Interviewer: Which residue stands out at this site?

Designer: An aspartate on a target strand, met by histidine, lysine and arginine side chains from an antibody Fv. The target is an RNA-binding protein from Bacteroidota. Every structure and binding effect here is a computer prediction, not a measurement.

Interviewer: The target sequence is: MEFSLQGKPHIELNKLLKLLSIAESGGAANQMISDGHILRNSKIETRKRCKLIIGDVIAIQDQDVTILITT

The starting antibody is: VH: QVQLVQSGAEVKKPGASVKVSCKASGYNFELHFMHWVRQAPGQGLEWMGKIVPFEGITKYAPRLQDRVTMTRDTSTSTVYMELSSLRSEDTAVYYCARGTVEGLNKELLKDYWGQGTTVTVSS VL: DVVMTQSPLSLPVTLGQPASISCKSSQSLDPSNPNTGLNWFQQRPGQSPRRLIYKISNRFSGVPDRFSGSGSGTDFTLKISRVEAEDVGVYYCMQKLGRLRTFGQGTRLEIK

A model of the two together, with the target as the first chain:
Amino acid sequence: MEFSLQGKPHIELNKLLKLLSIAESGGAANQMISDGHILRNSKIETRKRCKLIIGDVIAIQDQDVTILITT
Amino acid sequence: QVQLVQSGAEVKKPGASVKVSCKASGYNFELHFMHWVRQAPGQGLEWMGKIVPFEGITKYAPRLQDRVTMTRDTSTSTVYMELSSLRSEDTAVYYCARGTVEGLNKELLKDYWGQGTTVTVSS
Amino acid sequence: DVVMTQSPLSLPVTLGQPASISCKSSQSLDPSNPNTGLNWFQQRPGQSPRRLIYKISNRFSGVPDRFSGSGSGTDFTLKISRVEAEDVGVYYCMQKLGRLRTFGQGTRLEIK
């Protein structure tokens, strides 16, 4: 799927997971990230507030979902 | 519209390998997981593994991990499943299926399956 | 590894009557854990499988509301409130635990 920043410079990883209902809460999002369930650009991302910019690809392996950050 | 078109039927001898292709169209190929599921004649479904085309990262069922390889070619929007050291019990219909994002978007709640590829392993 | 056990394996049902299929997992599938889930699939004769239910109780697009899923922990149920002729086929539960997927052995639903 694609996620548009709509002119913003970035979105934080934990906020993206909550906004898309991939995680039910900010706490659930933070736990998923710290547990190593999230890939950013093919590498495990553990920074809960990682700033995602245009062109970043997020994969949630356990839920079979991939997100491309777009303009 | 989403389509998954698989390669044709194969007949193999024990000990050989088979490589089945699954060509995707109608969606962003790199952003969706692809699963492989097989079904022996008169038997149930067996999940074989998955690949995400963007990263090429795979996960295989433990029973098959030593014999299965999944790859992709993003330029042709095609996923491949190769099974080595074939045995008679590998005789099955092999399906590719596009992964679905649960709970996000109703349009993403559609399952798409290939037509199946019959692989027969006989001596 | 998670083992999924279905019962019954064969289910003859009279048209218009309810049907119930059980699925038990060897490990807990905690519904609050976003990395777990239980799916139900239908395979009609001569067709590819299709997914009916995800995350225990949520119907896929185009699935009639006579299909419902329930359960928690290790015990899960698929119910059909009124069986129709088009419901003939084999039903599979499938666990989702992390990156792995495992099907149950299947339940053949037939009209008697």
């Amino acid at each position: 799927m694609e996620f548009s920043l709509q002119g913003k410079p970035h979105i934080e990883l934990n906020k993206l997971l909550k906004l898309l209902s991939i995680a039910e809460s900010g706490g659930a999002a933070n736990q998923m990230i710290s547990d190593g369930h999230i890939l950013r650009n093919s590498k495990i991302e553990t920074r809960k507030r990682c700033k995602l910019i245009i062109g970043d690809v997020i994969a949630i392996q356990d839920q079979d979902v991939t997100i491309l950050i777009t303009t | 519209q989403v389509q998954l078109v698989q390669s044709g039927a194969e007949v193999k001898k024990p000990g050989a390998s088979v490589k089945v292709s699954c060509k995707a169209s109608g969606y962003n190929f790199e952003l969706h997981f692809m699963h492989w599921v097989r079904q022996a004649p008169g038997q149930g479904l067996e999940w074989m593994g998955k690949i995400v085309p963007f990263e090429g990262i795979t996960k295989y069922a433990p029973r098959l991990q030593d014999r299965v390889t999944m790859t992709r070619d993003t330029s042709t929007s095609t996923v491949y499943m190769e099974l080595s050291s074939l045995r008679s019990e590998d005789t099955a219909v092999y399906y590719c299926a596009r992964g679905t994002v649960e709970g996000l978007n109703k349009e993403l709640l559609k399952d798409y399956w290939g037509q199946g590829t019959t692989v027969t392993v006989s001596s | 590894d998670v083992v999924m056990t279905q019962s019954p394996l064969s289910l003859p049902v009279t048209l218009g009557q309810p049907a119930s299929i059980s699925c038990k997992s060897s490990q807990s599938l905690d519904p609050s854990n976003p990395n777990t889930g239980l799916n139900w699939f239908q395979q009609r004769p001569g067709q590819s499988p299709r997914r009916l239910i995800y995350k225990i109780s949520n119907r896929f697009s185009g699935v009639p509301d006579r299909f419902s899923g329930s359960g928690s922990g290790t015990d899960f149920t698929l119910k059909i409130s009124r069986v129709e002729a088009e419901d003939v086929g084999v039903y599979y539960c499938m666990q989702k635990l992390g990156r792995l997927r495992t099907f149950g052995q299947g339940t053949r639903l037939e009209i008697k």

With each chain numbered sequentially, rather than by an antibody scheme, how do they fit together?

Designer: That aspartate, target Asp64, hydrogen-bonds with heavy-chain His35 and forms salt bridges with heavy-chain Lys50 and light-chain Arg101. Heavy-chain Phe33 lies against it. The light chain also meets the target's polar stretch from Gln61 to Gln63, while heavy-chain Leu31, Phe54 and Leu104 cover hydrophobic target residues including Met1, Ile22, Val57 and Leu68.

Interviewer: How does light-chain Arg99Gln/Arg101Lys, in CDR-L3, fare?

Designer: It ranks worse than the start, which remains the parent sequence. Arg99 hydrogen-bonds to target Gln61, and Arg101 links target Asp64 with the backbone of Asp62. Lysine keeps the charge but may lack the hydrogen-bonding span of arginine's forked tip. The candidate has no reliably predicted placement, so its contacts are unknown.

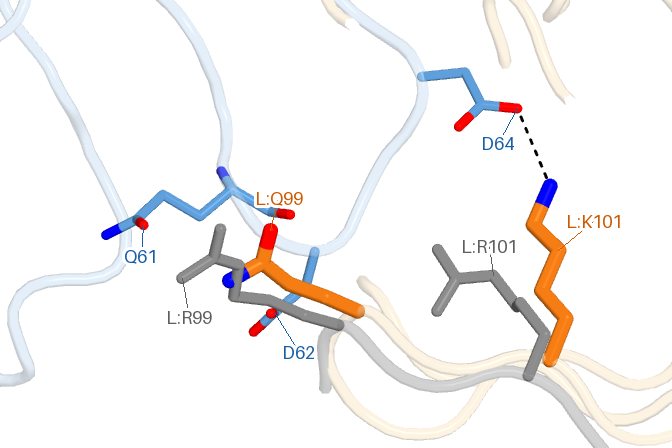
Light-chain Arg99Gln/Arg101Lys near target Gln61, Asp62 and Asp64, with old side chains gray, new ones orange and target residues blue. Here and below, any dashes link polar atoms that lie close in one sampled model; a bond that most other predictions lack is treated as absent in the text.

Interviewer: What about heavy-chain Phe33Val/Thr100Arg, in CDR-H1 and CDR-H3?

Designer: That is a predicted loss. Phe33 rests on target Asp64 and Val65, whereas Thr100 makes no lasting contact. Removing the ring could leave a gap, and a long, charged arginine could disturb its loop, but the modelled complex is too uncertain to say.

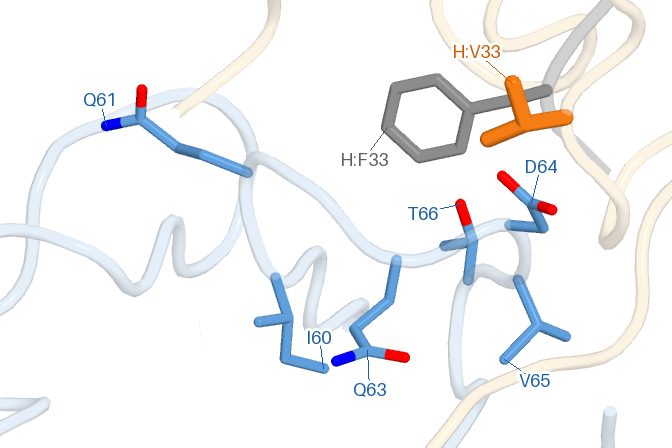
Heavy-chain Phe33Val beside target Gln61, Asp64 and Val65.

Interviewer: And heavy-chain Phe33Met/Leu104Val, in those same loops?

Designer: This candidate is a poorer predicted binder. Flexible methionine replaces the flat ring, and valine shortens a side chain that reaches target Met1, Leu20 and Ile22. Both remain hydrophobic, so shape may matter, though again there is no trustworthy arrangement to inspect.

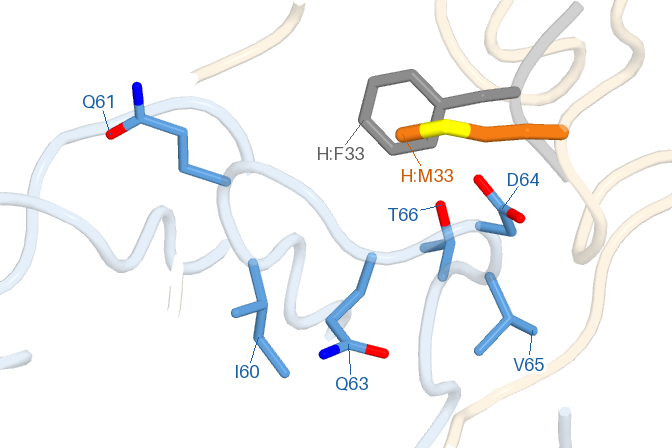
Heavy-chain Phe33Met with target Gln61, Asp64 and Val65.

Interviewer: Take heavy-chain Val52Asn in CDR-H2 together with light-chain Asn35Ser in CDR-L1.

Designer: It ranks far better and becomes the parent sequence. Heavy-chain Val52 only grazes target Thr66, while asparagine also brushes Ala59 and Gln61, bringing an amide near a polar partner. Light-chain Ser35 keeps its predecessor's packing against target Asp62 and adds a hydrogen bond to it. Both plausibly suit this polar patch, and this candidate alone cannot divide the credit.

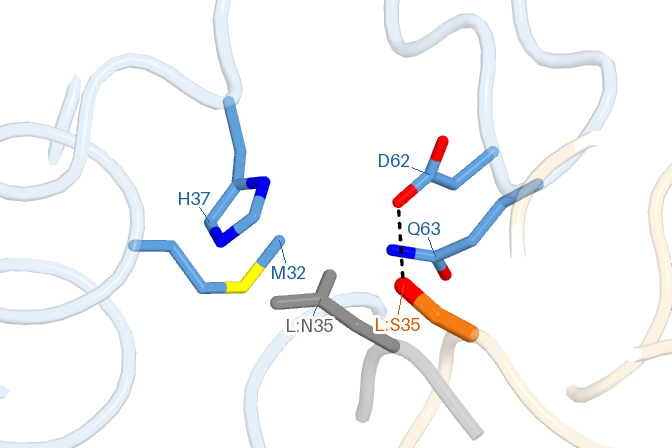
Light-chain Asn35Ser with target Met32, His37, Asp62 and Gln63.

Interviewer: What does heavy-chain Val101Glu do in CDR-H3?

Designer: It brings a predicted gain and is carried forward. Either side chain lies against target Val65, and glutamate shows no new salt bridge. Elsewhere, heavy-chain Ile57 gains contact with target Gln61 and heavy-chain Leu104 with target Ile22, while light-chain Ser35 loses its hydrogen bond. The benefit may be indirect, since the local contacts do not explain why an acid helps beside an acidic stretch.

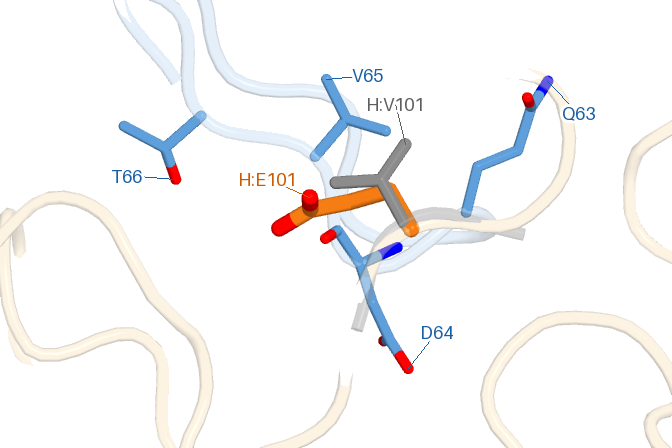
Heavy-chain Val101Glu alongside target Gln63, Asp64, Val65 and Thr66.

Interviewer: How about heavy-chain Phe54Thr/Leu104Ile, in CDR-H2 and CDR-H3?

Designer: The pair is inferior by the score. Phe54 sits against target Val57, but the smaller threonine only skims Val57 and Thr66. Ile104 retains leucine's contacts with target Met1, Ile22 and Val65. That makes the missing ring the likelier cause, though it is not isolated. Hydrogen bonds gained elsewhere, to target Ser42 and Asp62, do not rescue the candidate.

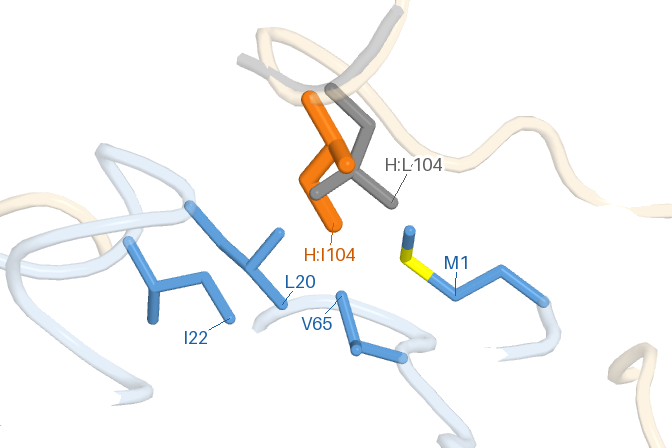
Heavy-chain Leu104Ile among target Met1, Leu20, Ile22 and Val65.

Interviewer: Where does heavy-chain Leu31Gly/Glu101Phe, in CDR-H1 and CDR-H3, land?

Designer: It ranks far worse. Glycine gives up leucine's packing on target Leu68 and makes a backbone hydrogen bond with target Thr66. Phe101 reaches beyond target Val65 to Leu20, Ile22 and Gln63. However, the antibody shifts: heavy-chain Leu104 leaves target Met1, and heavy-chain Asn52 trades the hydrogen bond it makes to target Gln61 in the parent sequence for one to Thr66. The new contacts seem to come at the expense of a better overall fit.

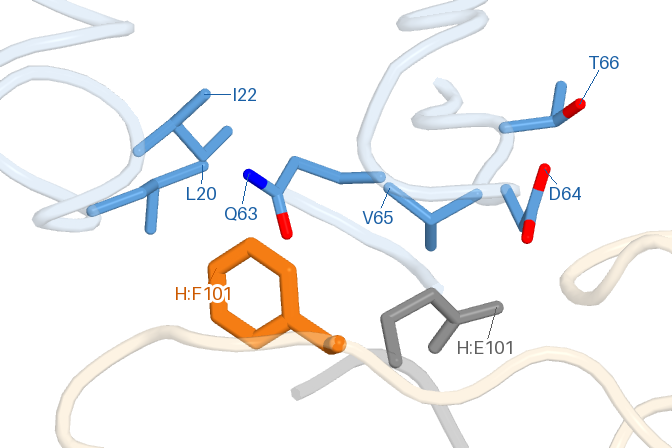
Heavy-chain Glu101Phe with target Leu20, Ile22, Gln63 and Val65.

Interviewer: Suppose heavy-chain Glu101Val is combined with light-chain Arg99Thr.

Designer: The predicted loss is large. Valine still touches target Val65, but it undoes an earlier gain. In the parent sequence, light-chain Arg99 forms a salt bridge with target Asp62; threonine stays against Gln61 and Asp62 but has no charge to offer. Heavy-chain Asn52 also loses its hydrogen bond to target Gln61. Both substitutions probably contribute.

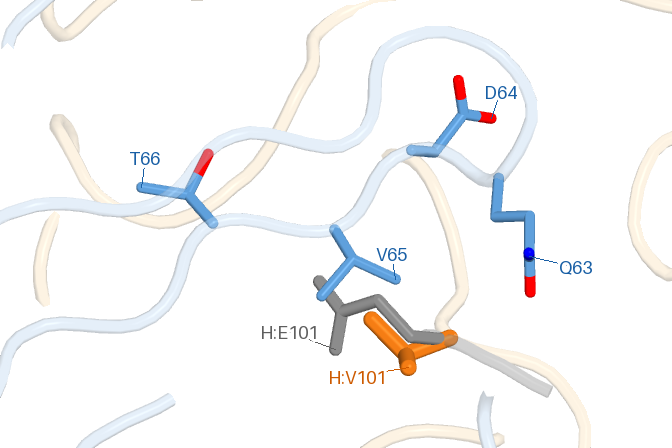
Heavy-chain Glu101Val next to target Asp64 and Val65.

Interviewer: What happens with light-chain Ser35Asn alone?

Designer: It ranks about the same, and serine stays. Here serine only brushes target Asp62 and Gln63, while asparagine settles against Asp62. Since restoring the starting residue makes so little difference, heavy-chain Val52Asn probably supplies most of the gain seen when the two positions change together.

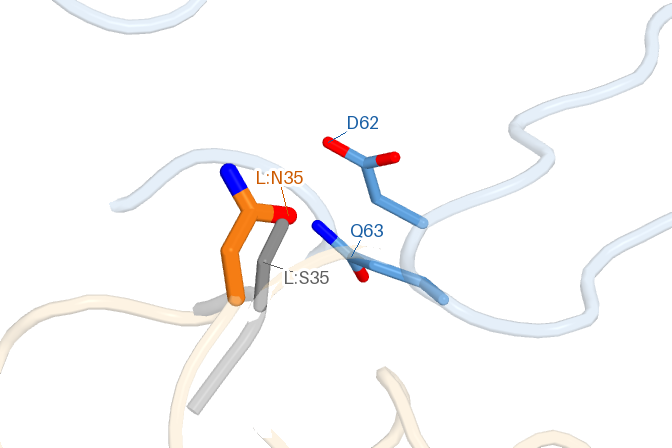
Light-chain Ser35Asn near target Asp62 and Gln63.

Interviewer: And heavy-chain Phe54Leu by itself?

Designer: Leucine makes a poorer predicted binder. It still meets target Val57, and other contacts reshuffle, with light-chain Pro34 moving from target Gln63 to Met32. No lost contact clearly accounts for the result. Taken with the threonine candidate, it suggests that a broad aromatic face covers this spot better than a smaller side chain, even a hydrophobic one.

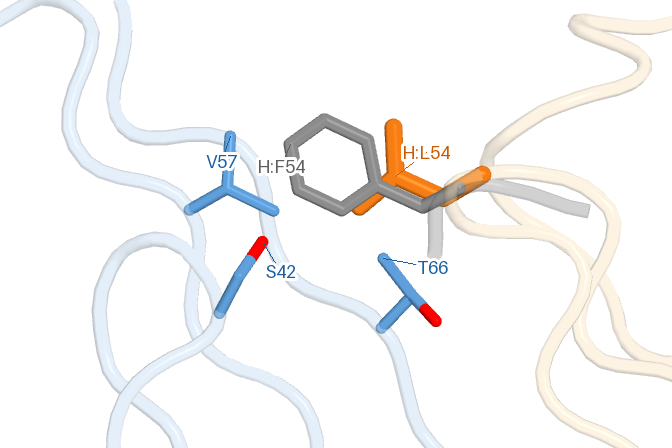
Heavy-chain Phe54Leu with target Ser42, Val57 and Thr66.

Interviewer: What comes of heavy-chain Asn28Asp, in CDR-H1?

Designer: A predicted loss. Neutral asparagine lies just within reach of target Glu2, and aspartate puts a negative charge beside that acid. The two side chains are nearly the same size, so repulsion is the natural inference. Farther away, target Gln61 loses its hydrogen bond with heavy-chain Asn52 and its packing with heavy-chain Ile57.

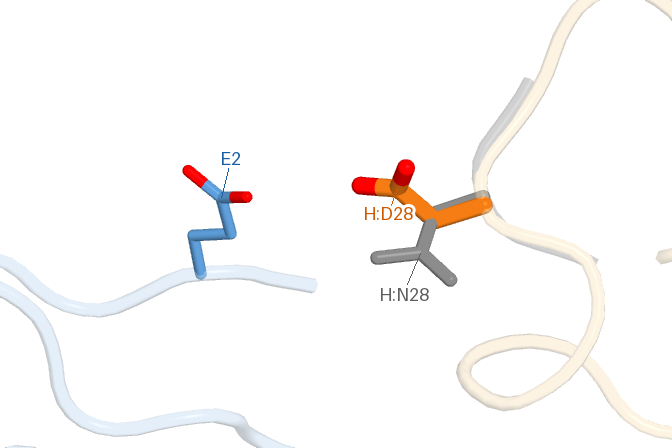
Heavy-chain Asn28Asp beside target Glu2.

Interviewer: How does heavy-chain Phe33Val/Ile57Val, in CDR-H1 and CDR-H2, compare?

Designer: It is far inferior by the score. Phe33 spans target Gln61, Asp64 and Val65, whereas valine reaches only Asp64. Shortening Ile57 removes its contact with target Gln61, and the hydrogen bond from heavy-chain Asn52 goes too. Uncovering Gln61 may be the cost. Each candidate lacking Phe33 does worse, although each carries another substitution.

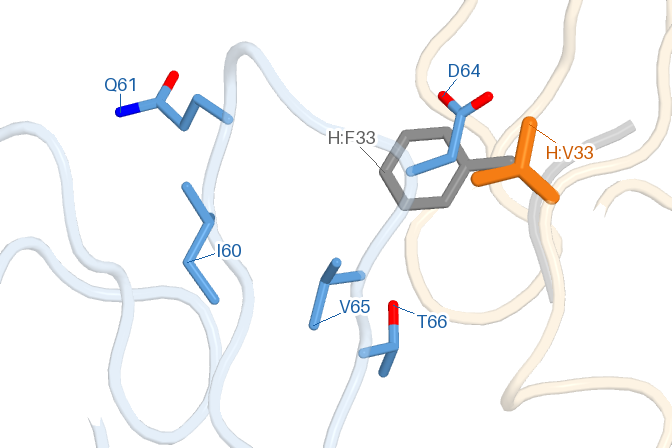
Heavy-chain Phe33Val with target Ile60, Gln61, Asp64, Val65 and Thr66.

Interviewer: Consider light-chain Pro31Glu/Arg101Gln, in CDR-L1 and CDR-L3.

Designer: This candidate ranks worse. Neither residue at position 31 holds a contact with the target. At 101, neutral glutamine hardly reaches target Asp64, and arginine's salt bridge disappears. Light-chain Lys96 pairs with Asp64 instead, apparently without making up the difference, though removing proline could also alter its loop.

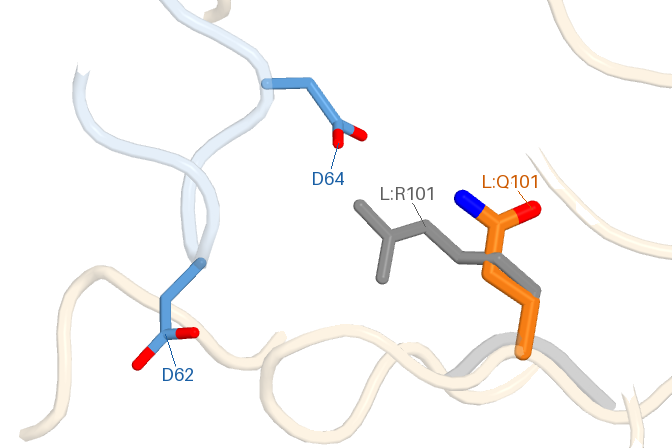
Light-chain Arg101Gln near target Asp62 and Asp64.

Interviewer: What about heavy-chain Asn52His with light-chain Arg101His?

Designer: That gives a far poorer predicted binder. It replaces both the amide bonded to target Gln61 and the arginine paired with target Asp64. Histidine is bulkier than asparagine, shorter than arginine and mostly uncharged at neutral pH, so it may suit neither role. The antibody cannot be placed with confidence, which leaves that as chemical reasoning.

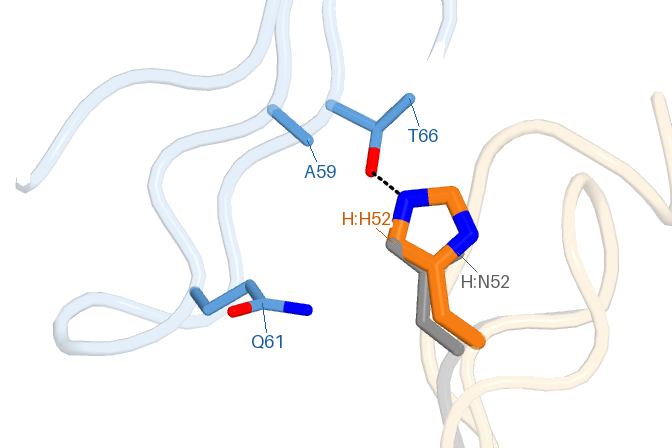
Heavy-chain Asn52His with target Ala59, Gln61 and Thr66.

Interviewer: How does heavy-chain Glu30Leu/Glu55Ser, in CDR-H1 and CDR-H2, turn out?

Designer: It is superior by the score, and both substitutions enter the parent sequence. Position 30 only grazes target Thr66 before and after. Ser55 touches target Ser42 more lightly than glutamate does, and heavy-chain Ile57 comes away from target Gln61, so the contacts do not explain the gain. Shedding negative charge near an acidic site might help.

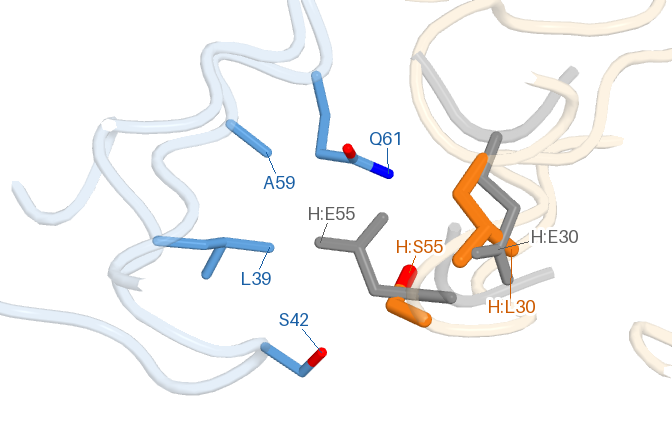
Heavy-chain Glu30Leu/Glu55Ser with target Leu39, Ser42, Ala59 and Gln61.

Interviewer: And light-chain Asp30Asn/Ser35Asn, both in CDR-L1?

Designer: The ranking is essentially unchanged, so the parent sequence stands. Position 30 has no persistent target contact either way. Asn35 keeps serine's packing on target Asp62 and adds hydrogen bonds to Asp62 and Gln63. Such bonds may merely replace ones to water, which could explain why they bring no predicted benefit.

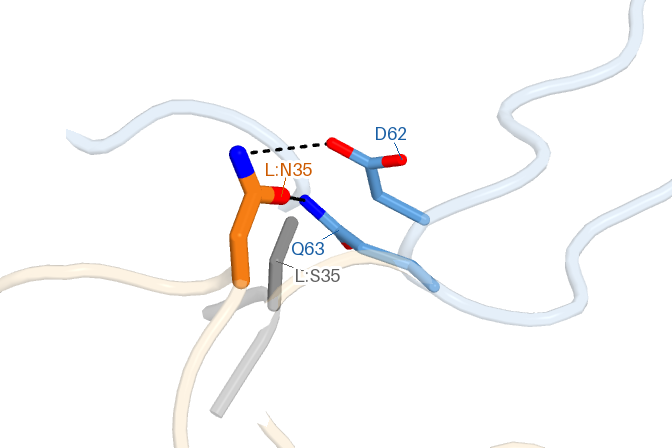
Light-chain Ser35Asn beside target Asp62 and Gln63.

Interviewer: Which design is best overall?

Designer: The one carrying heavy-chain Glu30Leu/Val52Asn/Glu55Ser/Val101Glu and light-chain Asn35Ser. It ranks far better than the start, and its interface is confidently predicted.

Its sequence is: VH: QVQLVQSGAEVKKPGASVKVSCKASGYNFLLHFMHWVRQAPGQGLEWMGKINPFSGITKYAPRLQDRVTMTRDTSTSTVYMELSSLRSEDTAVYYCARGTEEGLNKELLKDYWGQGTTVTVSS VL: DVVMTQSPLSLPVTLGQPASISCKSSQSLDPSNPSTGLNWFQQRPGQSPRRLIYKISNRFSGVPDRFSGSGSGTDFTLKISRVEAEDVGVYYCMQKLGRLRTFGQGTRLEIK

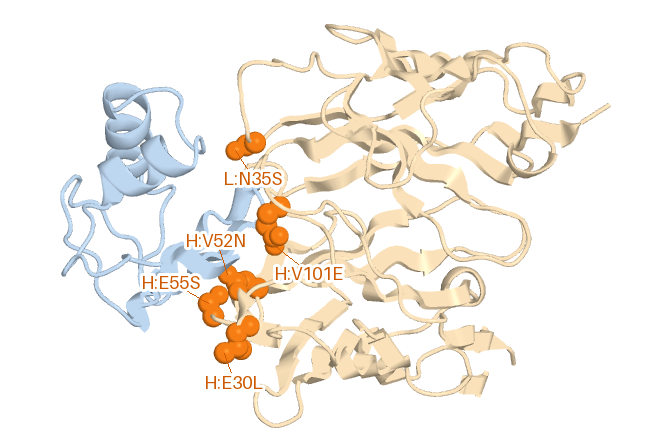
The whole final complex, with the target pale blue, the antibody pale orange and side chains that differ from the start as orange spheres.

Interviewer: So what does this target want from a binder?

Designer: The predictions favor positive charges and hydrogen-bond donors around its central acids: heavy-chain His35 and Lys50 and light-chain Arg101 at target Asp64, and light-chain Arg99 at target Asp62. They favor a compact amide at heavy-chain 52, facing target Gln61. Around that polar core they prefer aromatic rings, with heavy-chain Phe33 over target Gln61, Asp64 and Val65, and heavy-chain Phe54 on target Val57. Heavy-chain Leu31 and Leu104 cover the hydrophobic surface at target Met1, Ile22 and Leu68, while light-chain 35 accepts serine or asparagine.

They disfavor shrinking those rings, replacing those arginines or placing an acid beside target Glu2, though much of that evidence comes from paired substitutions. Charge is best judged position by position, since glutamate outranks valine at heavy-chain 101, yet removing the glutamates at heavy-chain 30 and 55 together also helps. Extra contacts are not favored when they come with a shift in how the antibody sits on this core.